Biochemist: An isoleucine near the C terminus of our target, a bacterial cobalamin adenosyltransferase, offers a binder both a greasy side chain and backbone hydrogen bonds. How does our 75-residue minibinder meet it?

The target sequence: MQSVIVKKSISAELADMIIKSAIAAAIAVKKYMVIAIVDESGHLKTFHRMDGSALISIEVAQIKAYSAVANAWGFATHEIFEQSQKSPATKVGIPLLPNYTVLGGGFPIRVDGNIVGGIGVSGGSIEEDISIAQAALEIIK

The starting binder: MSEELIRFLRDFERFVRNEAARRLIRRLIRKLEQGVDPEDAADDAEREASSPAEKILAVLVENQLDTMRRRRLFN

Folding the sequences together gives this model.
């Protein structure tokens, strides 16, 4: 019988390295991004705003990171979008949620099969945001 | 300067699982240990980088060198 559960959370060191990788990925394609990393509970862990990024991306990157951790299935935000289309209730209801998004560019961060946090990237097209987040995680996965 | 970059690369390597990026990190460390100038080693890495992961790594190394240069100029 257990009275508590154990959750694994991203370390500051790993979060910092993922931020560095995301910045490098954005620079490689000459784009300016805001990058946010949240822990396994959706709380902000680290944040980076590149010079030249849009002001709206400050909030959107954080919402993307949160949304990638807050779902029950470990989906990236663009995958949550696909799931939301499967019923009229979720199709209408999910976009109405405060502080939640299905805009692509949010991904869970996995270490040894555990979701330990989430990343959110915002500042380009949806495809660019997705690609940069994927590339940043590809180096460390 | 070389020792500082080597420490950074060893710390970063701990989190890298991409094989091509790991090989590039190891080549960089080996060159630095053999006395290759850090800027020349970084230029080599940029030329050697072919996969997306390697190109991102090469940019990351240049960013780290710029940071190290700025600290030395203002200290």
């Amino acid at each position: 019988m257990q009275s508590v559960i154990v959750k694994k959370s991203i370390s500051a060191e790993l979060a910092d390295m993922i931020i560095k990788s995301a910045i490098a990925a954005a620079i490689a394609v000459k784009k300016y991004m805001v990058i946010a990393i949240v822990d396994e509970s959706g709380h902000l862990k680290t944040f980076h705003r590149m010079d030249g990024s849009a002001l709206i991306s400050i909030e959107v990157a954080q919402i993307k990171a949160y949304s990638a951790v807050a779902n029950a299935w470990g989906f990236a935000t663009h995958e949550i979008f696909e799931q939301s289309q499967k019923s009229p209730a979720t199709k209408v209801g999910i976009p109405l949620l405060p502080n939640y998004t299905v805009l692509g560019g949010g991904f869970p961060i996995r270490v040894d099969g555990n979701i330990v946090g989430g990343i959110g990237v915002s500042g380009g097209s949806i495809e660019e945001d997705i690609s940069i987040a994927q590339a940043a995680l590809e180096i460390i996965k | 300067m070389s020792e500082e970059l080597i420490r950074f690369l060893r710390d970063f390597e701990r989190f890298v699982r991409n094989e091509a990026a790991r090989r590039l990190i190891r080549r960089l460390i080996r060159k630095l240990e053999q006395g290759v100038d850090p800027e020349d080693a970084a230029d080599d890495a940029e030329r050697e980088a072919s996969s997306p992961a390697e190109k991102i790594l090469a940019v990351l190394v240049e960013n780290q060198l710029d940071t190290m240069r700025r600290r030395r100029l203002f200290n």

Structural biologist: That is target Ile139. Binder loop residues Arg17 and Asn18 hydrogen-bond to its backbone, while Phe12, Val16 and Ile56 pack against it. The binder's first and fourth helices also cover a helical stretch of the target from Glu13 to Ile27. All structures and outcomes here are computed predictions of the interface, unsupported by experiment.

Biochemist: The first step mutates the binder's fourth helix: p.Ile56Lys/p.Leu60Phe. What happens?

Structural biologist: The modelled interaction gets much weaker. Ile56 normally sits among target Ala24, Ala25, Ala135 and Ile139, and Leu60 lies against target Lys20. The variant has no reliable placement. Burying a charge in that nonpolar patch is probably costly, though the bulky phenylalanine may contribute.

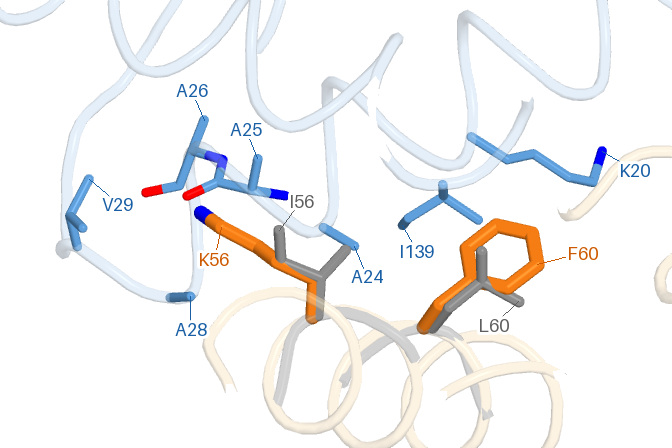
The p.Ile56Lys/p.Leu60Phe variant is overlaid on the starting pose near target Lys20, Ala24 and Ile139, with old side chains gray, new ones orange and target residues blue. These views use one predicted model apiece and draw its polar contacts as dashes; the text counts only contacts that most of the models share.

Biochemist: And p.Val59Ala/p.Leu60Glu, in the same helix?

Structural biologist: A far poorer predicted binder, with no dependable docking. Alanine would shorten Val59's reach toward target Ala24 and Ile27. Glutamate might seem suited to target Lys20, but leucine's packing there may matter more than an opposite charge.

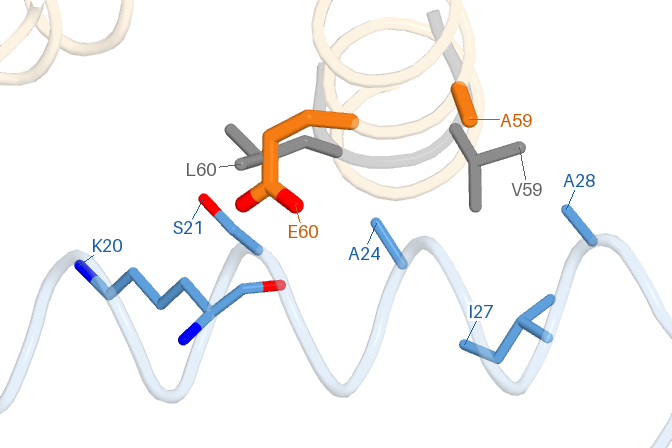
Mutations p.Val59Ala/p.Leu60Glu appear beside target Lys20, Ala24 and Ile27.

Biochemist: What about p.Arg14Gln/p.Asn18Arg/p.Ile56Val/p.Gln64Asn?

Structural biologist: A large predicted loss. Glutamine cannot keep Arg14's salt bridge to target Glu13, and arginine might disturb the loop where Asn18 meets target Ile139. The new geometry is uncertain, so I can't separate these from the shortening at 56 and 64.

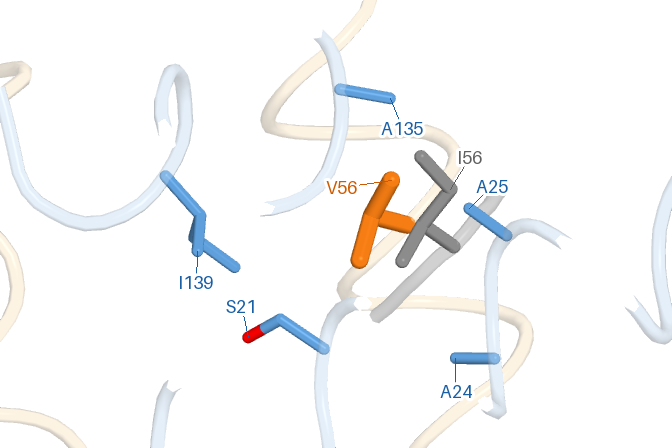
Target Ser21, Ala25, Ala135 and Ile139 surround p.Ile56Val.

Biochemist: How does p.Arg17Lys/p.Leu60Asp/p.Gln64Gly fare?

Structural biologist: It is far inferior by the score, and its position is unresolved. In the baseline, Arg17 pairs with target Asp112, while Leu60 and, faintly, Gln64 touch target Lys20. Aspartate removes nonpolar surface, and glycine could loosen the helix.

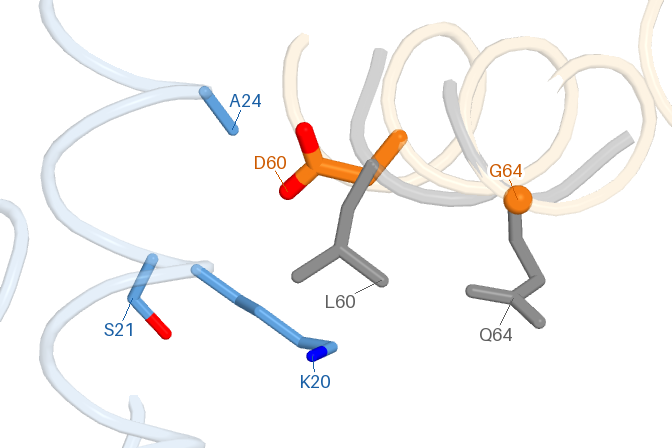
Mutations p.Leu60Asp/p.Gln64Gly are overlaid on the baseline pose by target Lys20, Ser21 and Ala24.

Biochemist: Next comes p.Phe12His/p.Val16Arg/p.Ile56Leu.

Structural biologist: That is expected to reduce affinity sharply. All three original residues touch target Ile139, and Phe12 also meets target Met17. No convincing complex emerges, plausibly because this hydrophobic cluster receives two polar side chains and a differently branched one.

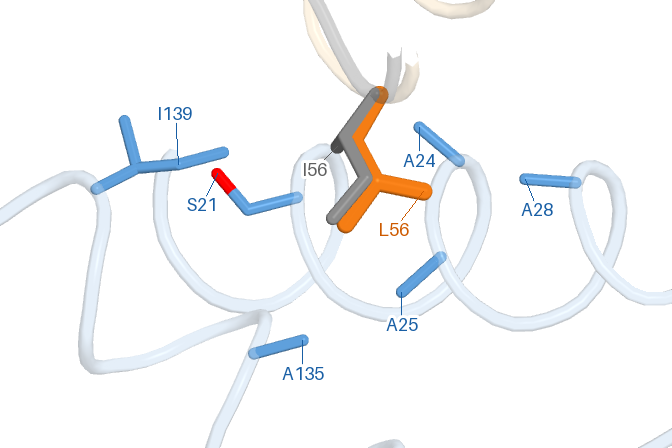
Mutation p.Ile56Leu is superimposed on the baseline pose among target Ala24, Ala25, Ala135 and Ile139.

Biochemist: What does p.Asp11Arg/p.Gln64Glu do?

Structural biologist: The modelled interaction gets stronger, and this becomes the baseline. Where Gln64 only grazes target Lys20, Glu64 forms a salt bridge. In the first helix, Asp11 has no lasting contact, whereas Arg11 brushes target Glu13. Both improve the charge match, although their contributions aren't separated.

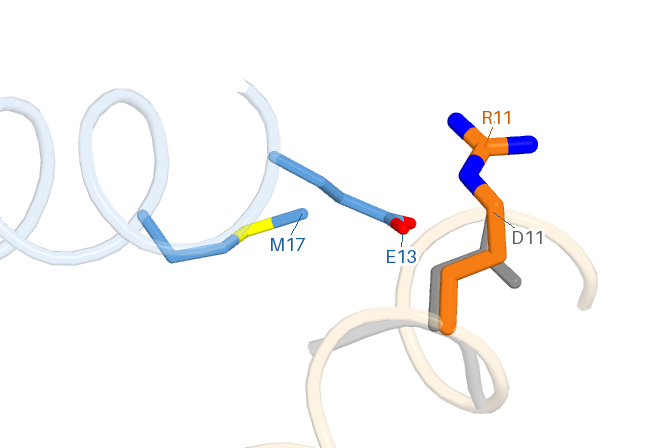
Mutation p.Asp11Arg is shown with target Glu13 and Met17.

Biochemist: From there, p.Pro38Ala/p.Pro52Thr/p.Ile56Val/p.Asp66Glu?

Structural biologist: A predicted gain, so all four carry forward. Thr52, in the fourth helix, reaches target Ala135, which the proline doesn't. Val56 keeps target Ala25 and Ala135, trading Ala24 and Ile139 for Ser21 in this model. Positions 38 and 66 stay off the interface. Valine at 56 also features in an earlier losing combination, so a group's result needn't apply to each member.

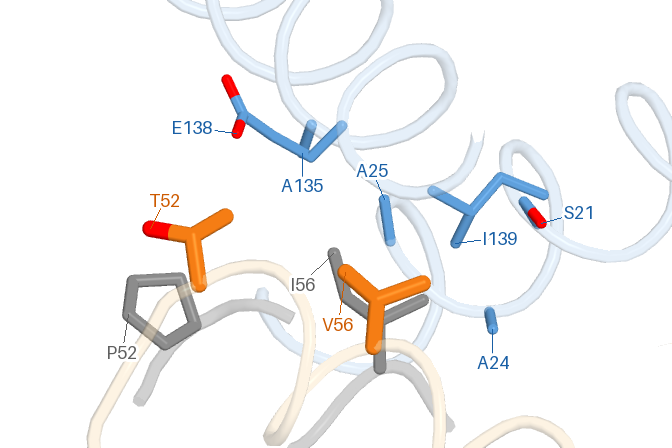
Mutations p.Pro52Thr/p.Ile56Val are drawn with target Ser21, Ala25 and Ala135.

Biochemist: Then p.Ile6Leu/p.Phe8Glu/p.Gln34Arg/p.Glu39Gln?

Structural biologist: It is superior by the score and replaces the baseline. Phe8 rests on target Met17 and Lys20, whereas Glu8 only skims Lys20. Meanwhile binder Phe12 leaves target Ile139 and picks up Lys20, perhaps compensating for the missing ring. The other three positions make no persistent contact, so the interface doesn't clearly explain the gain.

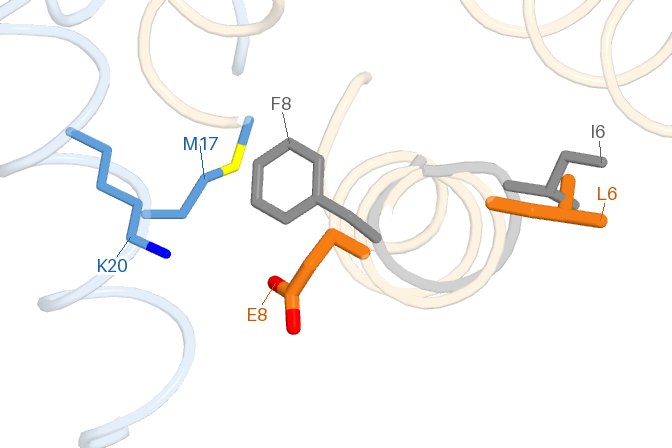
Target Met17 and Lys20 accompany p.Ile6Leu/p.Phe8Glu.

Biochemist: What comes of p.Phe15Ile/p.Val59Met?

Structural biologist: A much poorer predicted binder, though it still docks. Ile15 touches target Glu13, Leu14 and Met17, just as phenylalanine does. Met59 keeps target Ala24 but exchanges Ile27 for Ala28. Elsewhere, Phe12 loses target Lys20, Thr52 shifts from target Ala135 to Glu138, and Asn18's backbone-to-backbone bond with target Lys141 gives way to a different hydrogen bond. I infer that shape matters here as well as hydrophobicity.

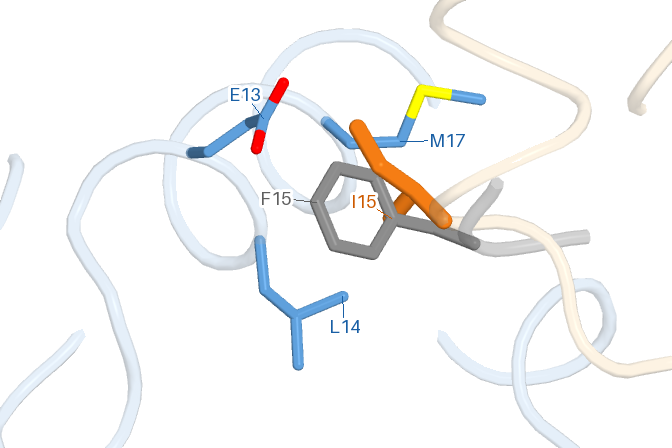
Mutation p.Phe15Ile faces target Glu13, Leu14 and Met17.

Biochemist: How about p.Phe12Pro/p.Val16Thr/p.Ala53Gly/p.Val59Pro?

Structural biologist: The predicted loss is severe, leaving no trustworthy pose. Prolines at 12 and 59 probably distort both contacting helices. Glycine also removes the methyl group of Ala53, which sits against target Glu138 and Ile139, and threonine adds polarity beside that isoleucine.

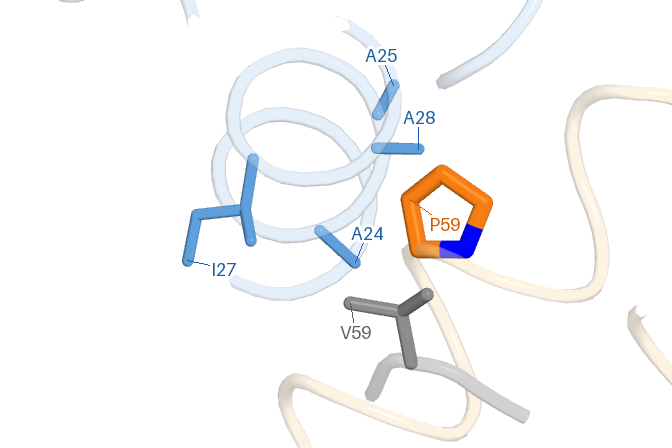
Mutation p.Val59Pro is laid over the baseline pose near target Ala24 and Ile27.

Biochemist: And p.Glu8Gln/p.Val16Ile/p.Leu57Trp/p.Leu60Gln?

Structural biologist: By the score, far inferior. The variant can't be placed with confidence. Baseline Leu60 lies against target Lys20 and Ser21, packing that polar glutamine may not reproduce. Val16 and, marginally, Leu57 touch target Ile139, so enlarging both could crowd it.

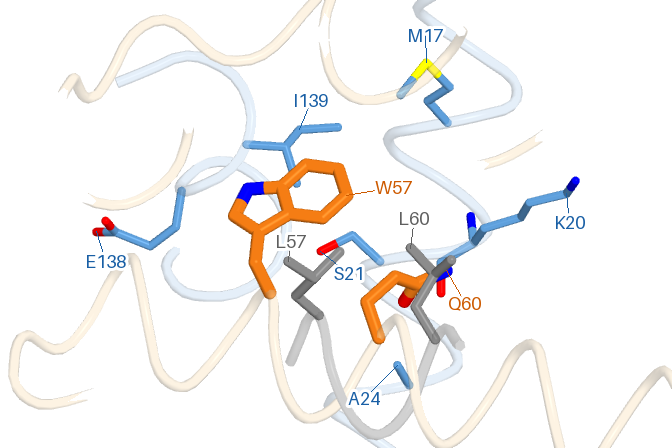
Mutations p.Leu57Trp/p.Leu60Gln appear with target Lys20, Ser21 and Ile139.

Biochemist: What happens with p.Phe12Met/p.Phe15Leu/p.Asn18Leu?

Structural biologist: The modelled interaction becomes far weaker, with no settled arrangement. Both aromatic rings over target Met17 disappear, and aliphatic replacements may fit less closely. Asn18 bonds to target Ile139 and Lys141 through its backbone, which leucine also has, but leucine might favor another loop shape.

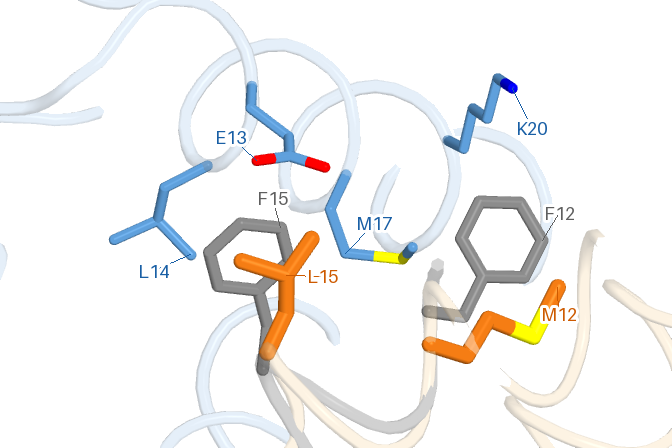
Mutations p.Phe12Met/p.Phe15Leu are shown by target Glu13, Leu14, Met17 and Lys20.

Biochemist: Take p.Glu8Gln/p.Ala53Lys.

Structural biologist: It is expected to reduce affinity greatly, and the binding mode becomes unclear. Glu8 hardly reaches target Lys20, so I suspect position 53, where a long lysine may not fit against target Glu138 and Ile139 despite the nearby negative charge. Neither mutation appears alone, however.

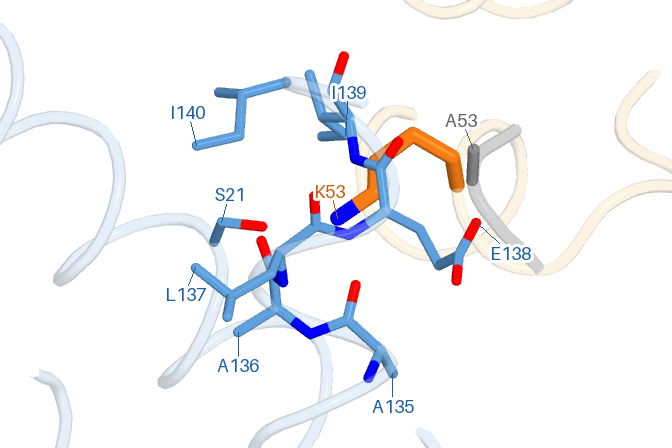
Mutation p.Ala53Lys is overlaid on the baseline pose beside target Ala135, Glu138 and Ile139.

Biochemist: What of p.Phe15Trp/p.Val59Phe/p.Leu60Lys/p.Glu64Trp?

Structural biologist: A heavy predicted loss, without a credible docking. Tryptophan at 64 cannot form the salt bridge to target Lys20, and Lys60 would bring a like charge beside it. Larger side chains at 15 and 59 may also overfill their sites on the target helix.

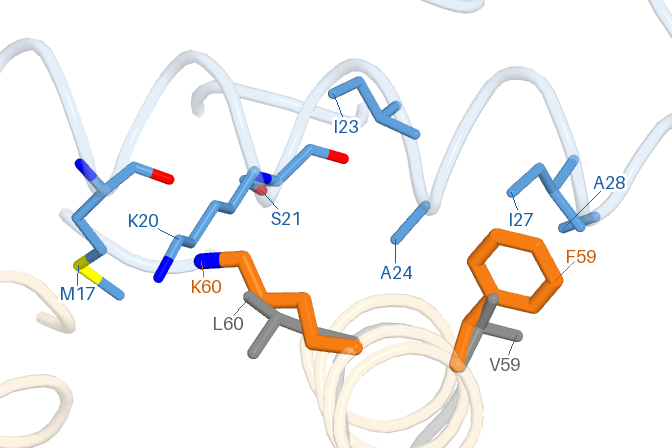
Mutations p.Val59Phe/p.Leu60Lys are superimposed on the baseline pose near target Lys20, Ala24 and Ile27.

Biochemist: And the step p.Phe12Asp/p.Asn18Ile/p.Thr52Arg/p.Ala53Lys?

Structural biologist: This is a far poorer predicted binder, whose contacts can't be assigned. Aspartate would forfeit Phe12's packing against target Met17 and Lys20, and isoleucine could strain the loop. Long cations at 52 and 53 replace small residues lying close to target Ala135 and Glu138, possibly pushing the helices apart.

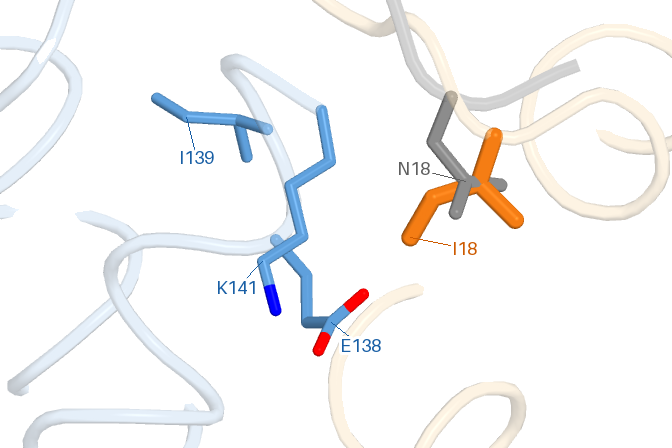
Target Glu138, Ile139 and Lys141 are drawn around p.Asn18Ile.

Biochemist: Where does p.Arg17Lys/p.Glu19Pro/p.Lys55Thr land?

Structural biologist: It is expected to enhance affinity and becomes the baseline. Lys17 lacks arginine's salt bridge to target Asp112 but keeps the backbone bond to Ile139 and the packing against Ile140. Pro19 and Thr55 make glancing new contacts with target Lys141 and Ala28, respectively. That hardly explains the gain, though proline may steady the start of the binder's second helix.

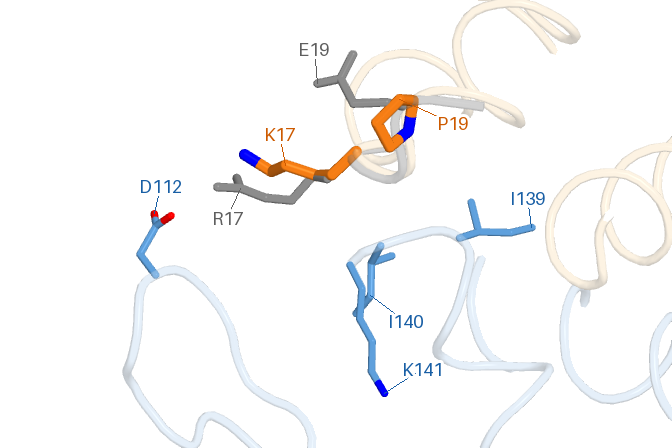
Mutations p.Arg17Lys/p.Glu19Pro appear beside target Asp112, Ile139, Ile140 and Lys141.

Biochemist: How does p.Lys17Glu/p.Val56Thr/p.Glu64Asp compare?

Structural biologist: It is greatly inferior by the score. Asp64 loses the salt bridge to target Lys20, apparently being too short. Thr56 puts a hydroxyl into a largely nonpolar site, retaining target Ser21, Ala25 and Ile139 but losing Ala135. Glu17 preserves the backbone bond and adds packing with target Lys141, and binder Arg14 regains its pairing with target Glu13, but these don't make up the difference.

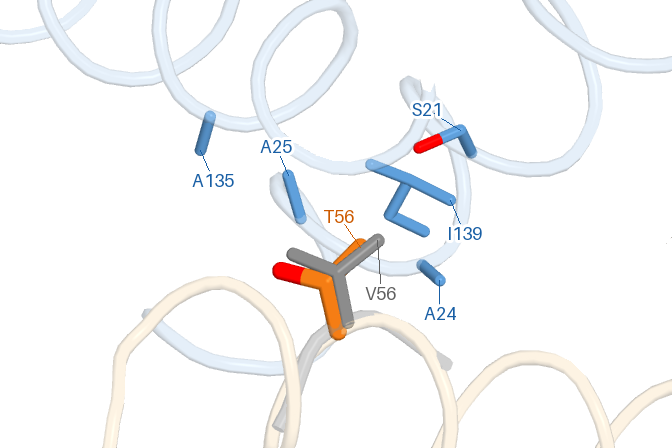
Mutation p.Val56Thr sits among target Ser21, Ala25, Ala135 and Ile139.

Biochemist: And p.Val16Ala/p.Pro19Ser/p.Val59Thr/p.Glu64Arg?

Structural biologist: The modelled interaction weakens greatly. Arg64 reverses the charge and leaves target Lys20. Ala16 scarcely reaches target Ile139, binder Val56 loses it, and Ser19 has no stable contact. Thr59 keeps valine's partners but is more polar. New contacts, including binder Ala21 against target Ile139, don't compensate.

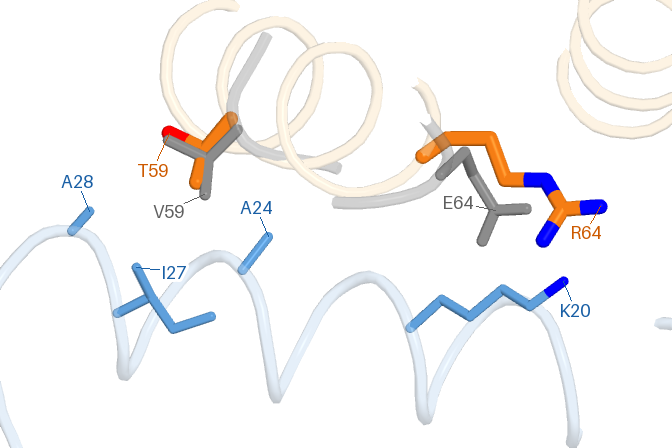
Mutations p.Val59Thr/p.Glu64Arg are shown with target Lys20, Ala24 and Ile27.

Biochemist: Which design is best overall?

Structural biologist: The baseline reached with p.Arg17Lys/p.Glu19Pro/p.Lys55Thr, which also carries the three earlier accepted sets of mutations. It is a far better predicted binder than the start, with a confidently modelled interface.

Its sequence: MSEELLRELRRFERFVKNPAARRLIRRLIRKLERGVDAQDAADDAEREASSTAETVLAVLVENELETMRRRRLFN

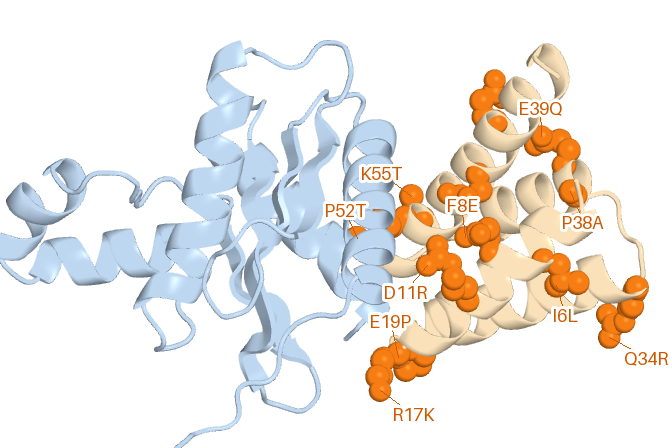
The whole final complex shows the target in pale blue and the binder in pale orange, with side chains that differ from the start as orange spheres.

Biochemist: So what does this target want from a binder?

Structural biologist: The predictions favor closely fitted nonpolar packing with polar anchors, though mutations always come in groups, so individual preferences are inferences. In the binder's first helix, they favor phenylalanines at 12 and 15 over target Met17. In the loop, Val16 packs against target Ile139, the backbones of residues 17 and 18 bond to it, and Asn18 also bonds to target Lys141. Either arginine or lysine serves at 17.

In the fourth helix, they favor small Thr52 and Ala53 against target Ala135 and Glu138, compact branched hydrophobes at 56 and 59 on the alanine-rich surface, and Leu60 along target Lys20, with Glu64 long enough to pair with that lysine. Binder Arg11 ends up paired with target Asp16, albeit near Lys20's like charge, while salt bridges to target Glu13 and Asp112 appear dispensable.

The predictions disfavor combinations that put polar or charged residues at 12, 16, 56 or 60, add bulk at 53 or 59, replace Asn18, place proline at 12 or 59, or shorten or reverse the acidic side chain at 64.